# A minibinder against an ectin-like protein from Pocilloporidae

The starting design, a 63-residue minibinder, had no position on the target that could be modelled with confidence. The target was an ectin-like protein from Pocilloporidae, or possibly one domain of it. All structures and effects on binding described here came from prediction, not experiment.

Target sequence: MLTPVLVLSLAFFFCDAAQGRVGFPLRRFPSEDKLQIRKRSSVDESACLEAHNAKRDLHSASPLTWDGNLASKAQAWANHLASIGSMQHDPNADEGENLFVSYSSEPHWSSCQDAVEEWYAEIKDYDFNDPRFSSKTGHFTQVVWKATTKLGVAKATAHQGGFYVTYIVARYSPPGNYQGQFAENVSEN

Starting design: MRTLAELRELIADYEKNGVPDPPEAHRRFAAIIRKMARRGEPPDLADIRFKLTKIPRSPEDRR

Backbone model:
Amino acid sequence: MLTPVLVLSLAFFFCDAAQGRVGFPLRRFPSEDKLQIRKRSSVDESACLEAHNAKRDLHSASPLTWDGNLASKAQAWANHLASIGSMQHDPNADEGENLFVSYSSEPHWSSCQDAVEEWYAEIKDYDFNDPRFSSKTGHFTQVVWKATTKLGVAKATAHQGGFYVTYIVARYSPPGNYQGQFAENVSEN
Amino acid sequence: MRTLAELRELIADYEKNGVPDPPEAHRRFAAIIRKMARRGEPPDLADIRFKLTKIPRSPEDRR
């Protein structure tokens, strides 16, 4: 009964069994459905910022500060993606953008911190001796991009085809991942 | 089940050959999920994740 779990741009293998609540403990008992939905659909600003800044500290990048306007734009886009069931960048945004979507057959909602871990894990594929953009590493490089100073993150949830779906949109300003700027913006230490 | 087999084949393909185009890969996955829902087929996958990275607009803006 083992089923693989697919991660776009990263191989993430299967959960051993539905009985294994690894990674998504169901501690919440029913209260108000609207209250629980709002908690599941909101990003913890402080925790999300700390998750980013912990990674940046490992790479000599100054800490980001939260930007409410970026977060509001991220929320609008996350809501849009959830409403249409699609994964695509906002064509009208000029800031940096990392996207994450998860599907869980259990009532589990991914957090910003979960997304940051997935994005940062791309470091295993980044060649610090040949710094350049790659679709396999672009989330990592944006997370630790030295010239980026502002962060705004939001999420939206949906229930689709028996799955609990979480869309997470992170916006970064100034944008990272400019060709020719990786060596100066992405430090190994 | 046929739809579940289709999903497993897609996952196996992505694991073996990589994910060529994240928006297209997500579209194909979502289509299978809609078919499973319409047929009343339960999912047996615990967790599936997608991510998409952004390339900045133009090299002219960089230097």

Each trial altered the incumbent, the best design up to that point, and was compared with it.

## 1. Asp47Glu and Lys54Arg

Predicted affinity was higher with this pair, which became the incumbent. The binder now had a defined placement. In a loop, Arg54 lay against the target's His89, formed a salt bridge with Glu97 and hydrogen-bonded to the backbone of Asp90 and Glu95, though it came near the like-charged Arg171. Glu47, in the binder's strand, only grazed the target. Arginine's capacity for hydrogen bonding made it the likelier contributor, but neither substitution was tried alone.

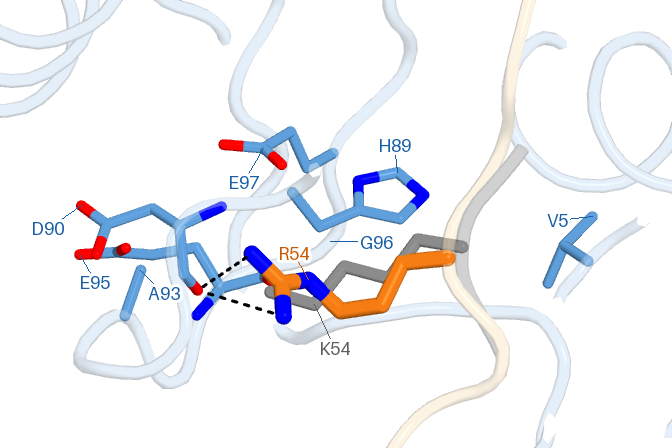
Lys54Arg near the target's His89, Asp90, Glu95 and Glu97, with the old side chain gray, the new one orange and target residues blue. Each close-up shows one of several predicted models, with close polar atoms joined by dashes; a bond that most other predictions lack is treated as absent in the text.

## 2. Ala46Met

This substitution was expected to enhance affinity and was kept. Just ahead of the binder's strand, position 46 retained its backbone hydrogen bonds to the target's Ser105, while the longer side chain reached Phe163. The binder shifted, and its Ile33 and Leu45 lost contact with the target's Gly161 and Phe163, respectively. Flexible, nonpolar methionine probably suited that aromatic surface.

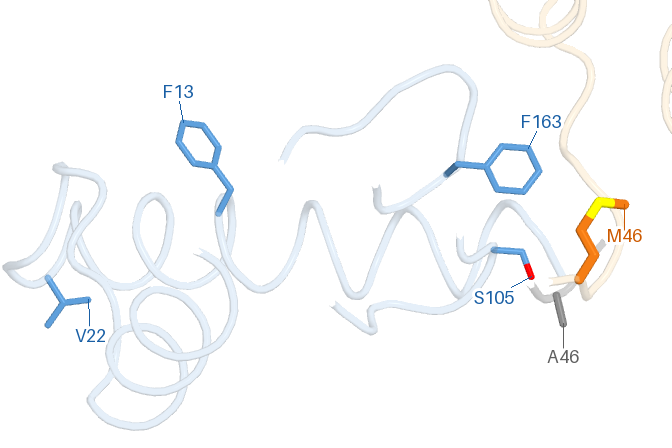
Ala46Met with the target's Ser105 and Phe163.

## 3. Leu45Pro and Pro56Ser

The calculation favored these loop substitutions, and both were carried forward. Pro56 had rested against the target's Gly176, Asn177 and Tyr178. Ser56 stayed against Tyr178 and hydrogen-bonded to the backbone of the other two, plausibly helped by having the hydroxyl and backbone NH that proline lacks. Pro45 gave up leucine's contact with the target's Glu106, and the binder's Arg54 lost some backbone bonding. The credit could not be divided.

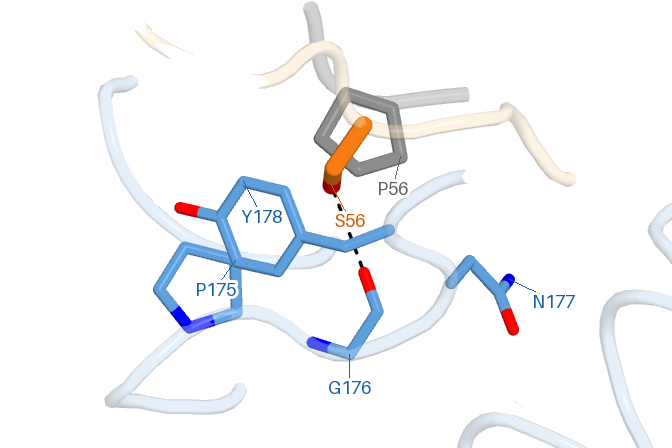
Pro56Ser beside the target's Gly176, Asn177 and Tyr178.

## 4. Ala30Leu and Glu47Ala

Predicted affinity was about the same, so the incumbent stayed. Leu30, in the binder's second helix, filled out alanine's faint contact with the target's Gly85 and Tyr103, while Ala47 largely lost glutamate's contact with Ser104. Either the effects cancelled or neither mattered much.

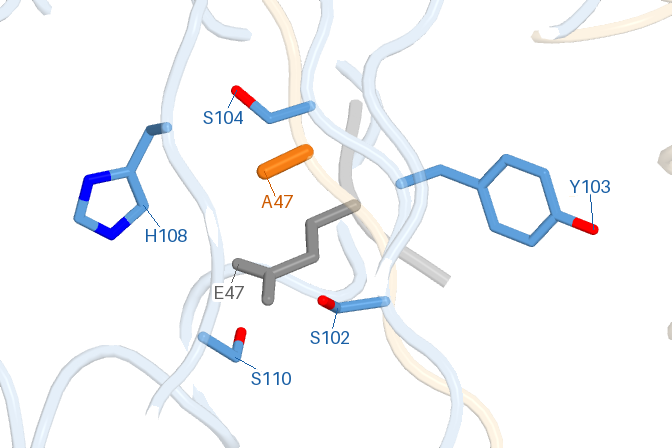
Glu47Ala near the target's Ser102, Tyr103 and Ser104.

## 5. Phe50Val and Arg54Leu

By the model, this variant was far less likely to bind, and it was discarded. No reliable placement remained. In the binder's strand, Phe50 had nestled against the target's Met87 and Tyr103 and paired backbones with Val101. Arg54, by now without its salt bridge, had bonded to the backbone of the target's Asp90 and Glu95. Valine covers less surface than phenylalanine, and leucine's side chain cannot hydrogen-bond, so either loss could have been responsible.

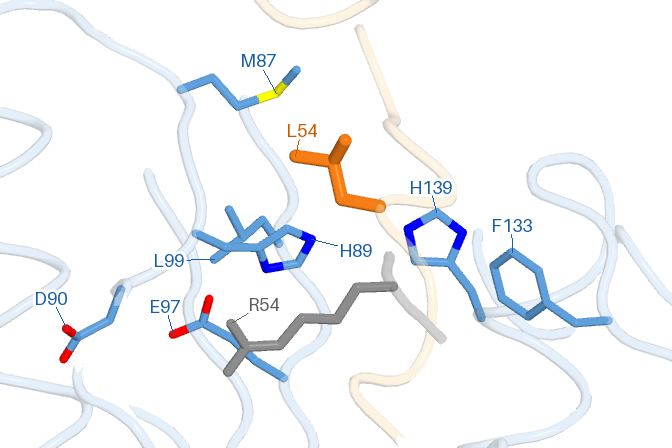
Arg54Leu, with the variant laid onto the earlier design's pose, near the target's His89, Asp90 and Glu97.

## 6. Ile48Leu and Phe50Ser

These strand substitutions were strongly disfavored by the calculation and were dropped. Again the binder could not be placed with confidence. Ile48 had paired with the backbone of the target's Tyr103, which leucine could in principle also do. Small, polar serine was the more drastic change, and a second collapse after removing Phe50 suggested that its ring anchored the strand.

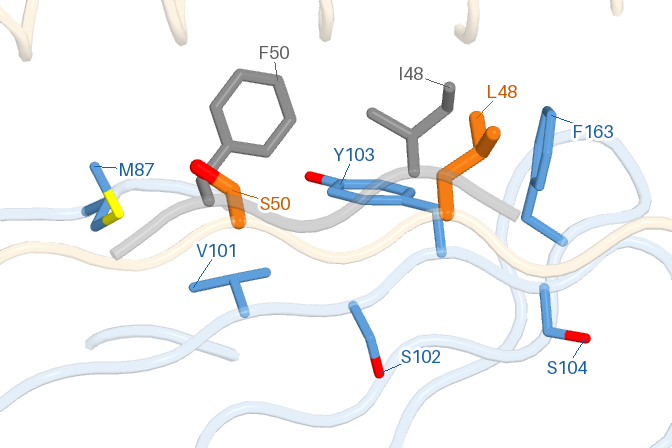
Phe50Ser and Ile48Leu, with the variant laid onto the earlier design's pose, near the target's Met87, Val101 and Tyr103.

## 7. Lys51Leu and Leu52Ile

The pair was expected to reduce affinity sharply and was not kept. Lys51, in the strand, had lain along the target's Trp119 and His139, with a salt bridge to Glu122 and a hydrogen bond to the backbone of Glu118. Leucine kept much of the packing but neither polar interaction. Ile52 held the backbone bonds but lost the target's Gln88, and the binder shifted. Removing a positive charge beside acidic residues was a plausible cause, though not isolated.

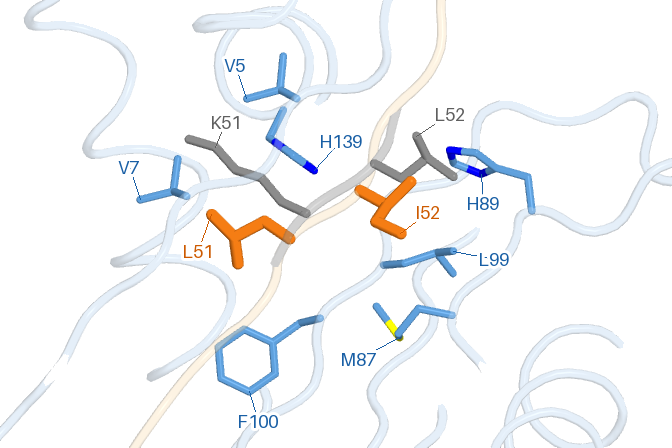
Lys51Leu and Leu52Ile with the target's Met87, His89, Leu99, Phe100 and His139.

## 8. Met46Tyr and Leu52Val

Predicted affinity was much lower, and the incumbent stood. Tyr46 made the same contacts as methionine. Leu52 had fitted among the target's Met87, Gln88, His89 and Leu99, whereas the shorter valine packed only against Met87. The binder's Thr53 also lost hydrogen bonds to the target's Asn98 and Gly138. An underfilled pocket offered one explanation, though tyrosine could have contributed.

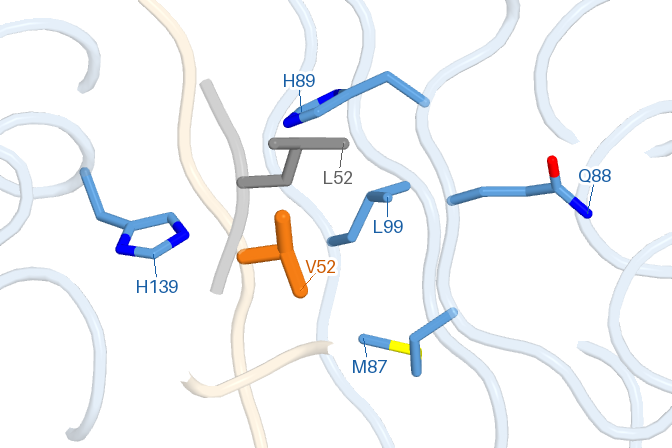
Leu52Val among the target's Met87, Gln88, His89 and Leu99.

## 9. Leu52Asn

This substitution left the binder less likely to bind, by the model, and was set aside. Asn52 preserved the backbone bonds to the target's Leu99 and His139 and added a hydrogen bond to the backbone of Met87, but packed only against Leu99. The new bond apparently did not repay the loss of leucine's nonpolar fit.

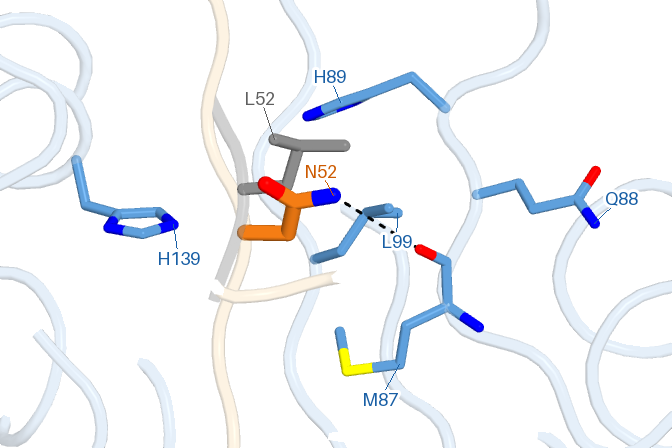
Leu52Asn among the target's Met87, Gln88, His89 and Leu99.

## 10. Arg54Phe and Arg57Pro

The calculation disfavored this pair by a wide margin, leaving the incumbent in place. Phe54 lost arginine's hydrogen bonds and its contact with the target's His89, merely brushing Met87 and Leu99. The binder shifted, and its Thr53 and Ile55 came away from the target's Phe133 and Gln179, respectively. Arg57 had only skimmed the target's Tyr178, and Pro57 made no lasting contact. As in trial 5, a nonpolar residue seemed ill suited to position 54, although proline might also have distorted the loop.

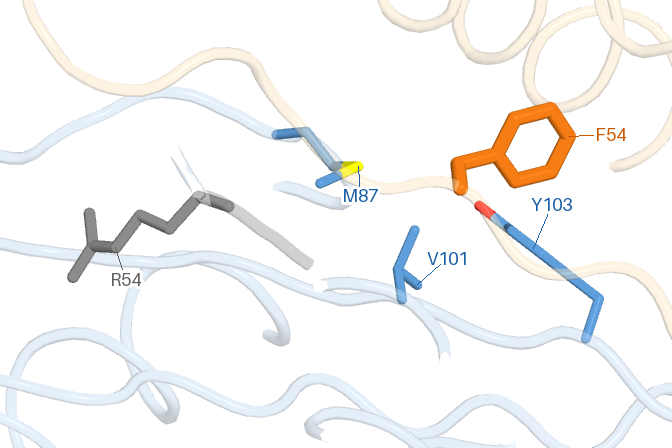
Arg54Phe, with the old binder laid onto the new pose, near the target's Met87, Val101 and Tyr103.

## 11. Met46Phe and Glu47Arg

A large drop in predicted affinity followed, and neither substitution was retained. Phe46 kept methionine's contacts with the target's Ser105 and Phe163, while Arg47 stayed against Ser104 and also touched the target's Val7. The binder shifted, but the contacts did not explain the drop. A rigid ring at 46 or the charge reversal at 47 could have been the cause.

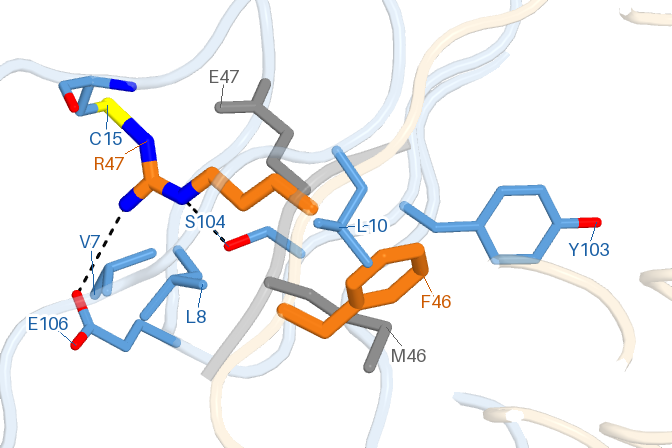
Glu47Arg and Met46Phe near the target's Val7, Tyr103, Ser104 and Glu106.

## 12. Phe29Ile and Asp61Arg

By the model, this variant was more likely to bind, and it became the incumbent. Ile29, in the second helix, gave up phenylalanine's contact with the target's Tyr103, and position 61 in the tail had no steady contact before or after. The gains lay elsewhere: the binder's Ile33 met the target's Tyr103, Arg34 met Gln160, and Pro43 met Ser105. The smaller residue at 29 may have let the helix settle differently, but a role for the charge change could not be excluded.

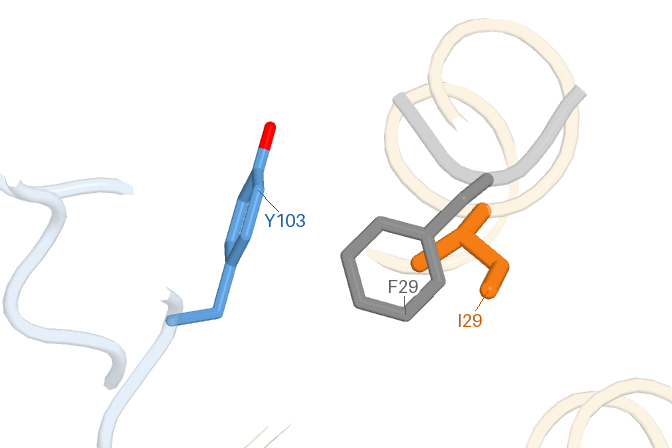
Phe29Ile beside the target's Tyr103.

## 13. Leu52Asn and Ser58Gly

These substitutions were expected to reduce affinity and were dropped. Asn52 hydrogen-bonded to the target's Met87 and His89 but again packed only against Leu99, and the binder's Thr53 lost its bond to the target's Asn98. Position 58 scarcely reached the target's Tyr178 in either form. Together with trial 9, this pointed to the loss of leucine.

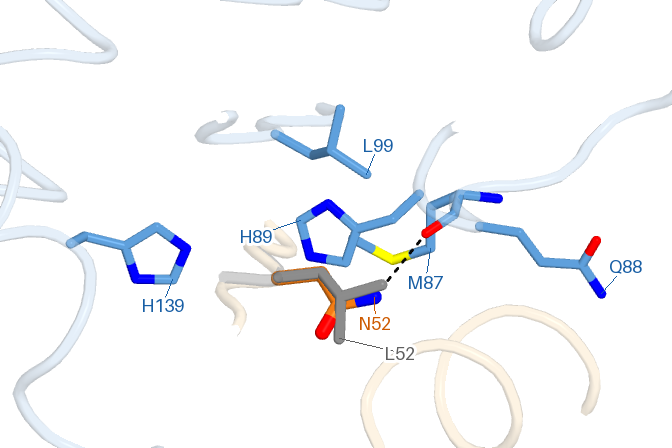
Leu52Asn with the target's Met87, His89, Leu99 and His139.

## 14. Ile55Pro and Arg62Gly

The calculation showed no clear preference, so the incumbent remained. Pro55 kept isoleucine's contact with the target's Phe133 and lost the one with Gln179. Position 62 had no persistent contact either way. A compact nonpolar residue appeared sufficient at this point in the loop.

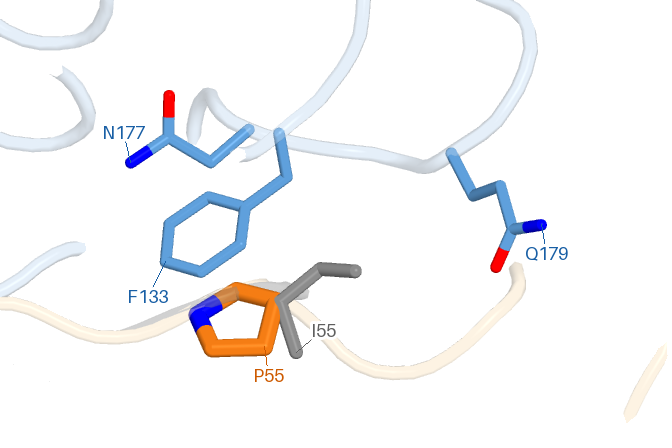
Ile55Pro near the target's Phe133, Asn177 and Gln179.

## 15. Leu52Asn

Tried alone on the newer incumbent, the substitution again lowered predicted affinity and was not adopted. Asn52 made the same contacts as in trial 13, and the binder's Thr53 and Arg34 lost the target's Asn98 and Gln160, respectively. The repeat supported the inference that this pocket valued leucine's shape over extra hydrogen bonds.

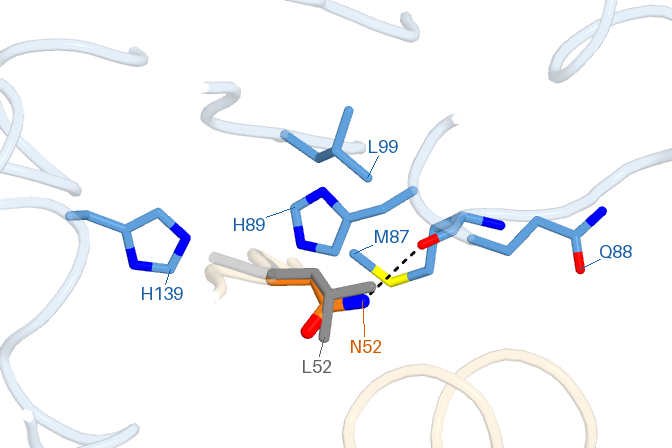
Leu52Asn in the site formed by the target's Met87, Gln88, His89, Leu99 and His139.

## 16. Pro23Asp and Ile55Pro

This pair was expected to reduce affinity greatly and was discarded. Pro55 kept only the target's Phe133, and the binder's Arg54 lost its bond to the target's Glu95. Position 23, early in the second helix, only grazed the target's Met87 in either form. Because Pro55 had been tolerated in trial 14, suspicion fell on Asp23, although its contacts gave no reason.

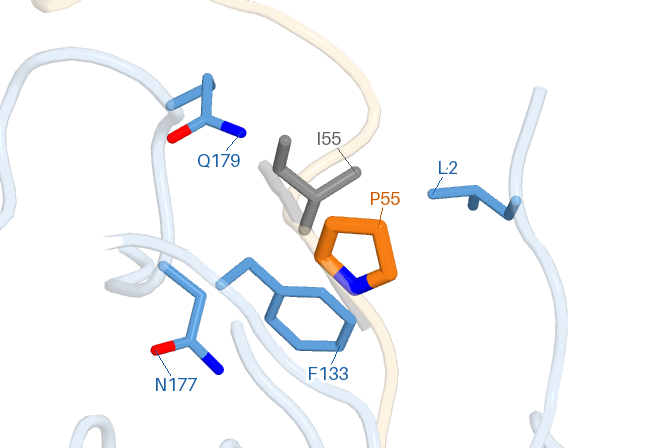
Ile55Pro with the target's Phe133, Asn177 and Gln179.

## The final design

The best design came from trial 12 and carried Phe29Ile, Leu45Pro, Ala46Met, Asp47Glu, Lys54Arg, Pro56Ser and Asp61Arg. Its predicted affinity was far higher than that of the start, and its interface was modelled with confidence.

Final design: MRTLAELRELIADYEKNGVPDPPEAHRRIAAIIRKMARRGEPPDPMEIRFKLTRISRSPERRR

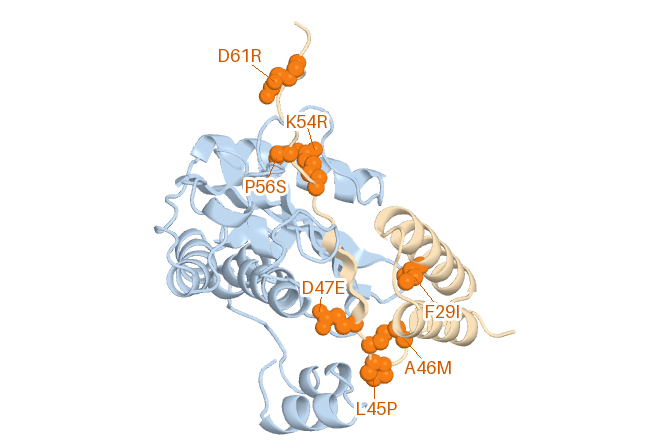
The whole final complex, with the target pale blue, the binder pale orange and side chains that differ from the start as orange spheres.

## What the target wants from a binder

The predictions favored a strand whose backbone at binder positions 48, 50 and 52 paired with the target's Tyr103, Val101 and Leu99. Along it, they favored a large aromatic residue at 50 against the target's Met87 and Tyr103, and leucine at 52 among Met87, His89 and Leu99. On the opposite face, the binder's Arg49 and Lys51 supplied positive charges for the target's Glu118 and Glu122. Of these side-chain preferences, only leucine's was tested in isolation.

Ahead of the strand, the calculation favored methionine at 46 against the target's Phe163. Beyond it, the preferred loop had Thr53 bonded to the target's Asn98 and Gly138, Arg54 bonded to the backbone of Asp90 and Glu95, a nonpolar residue at 55 on Phe133, and Ser56 along Gly176 to Tyr178. The binder's His26 and Ile33 added contact with the target's Tyr103 from the second helix.

The clearest thing to avoid, by the predictions, was asparagine at 52. On the evidence of paired substitutions, they also argued against valine or isoleucine there, small residues at 50, nonpolar replacements at 51 or 54, aromatic rings at 46 and aspartate at 23.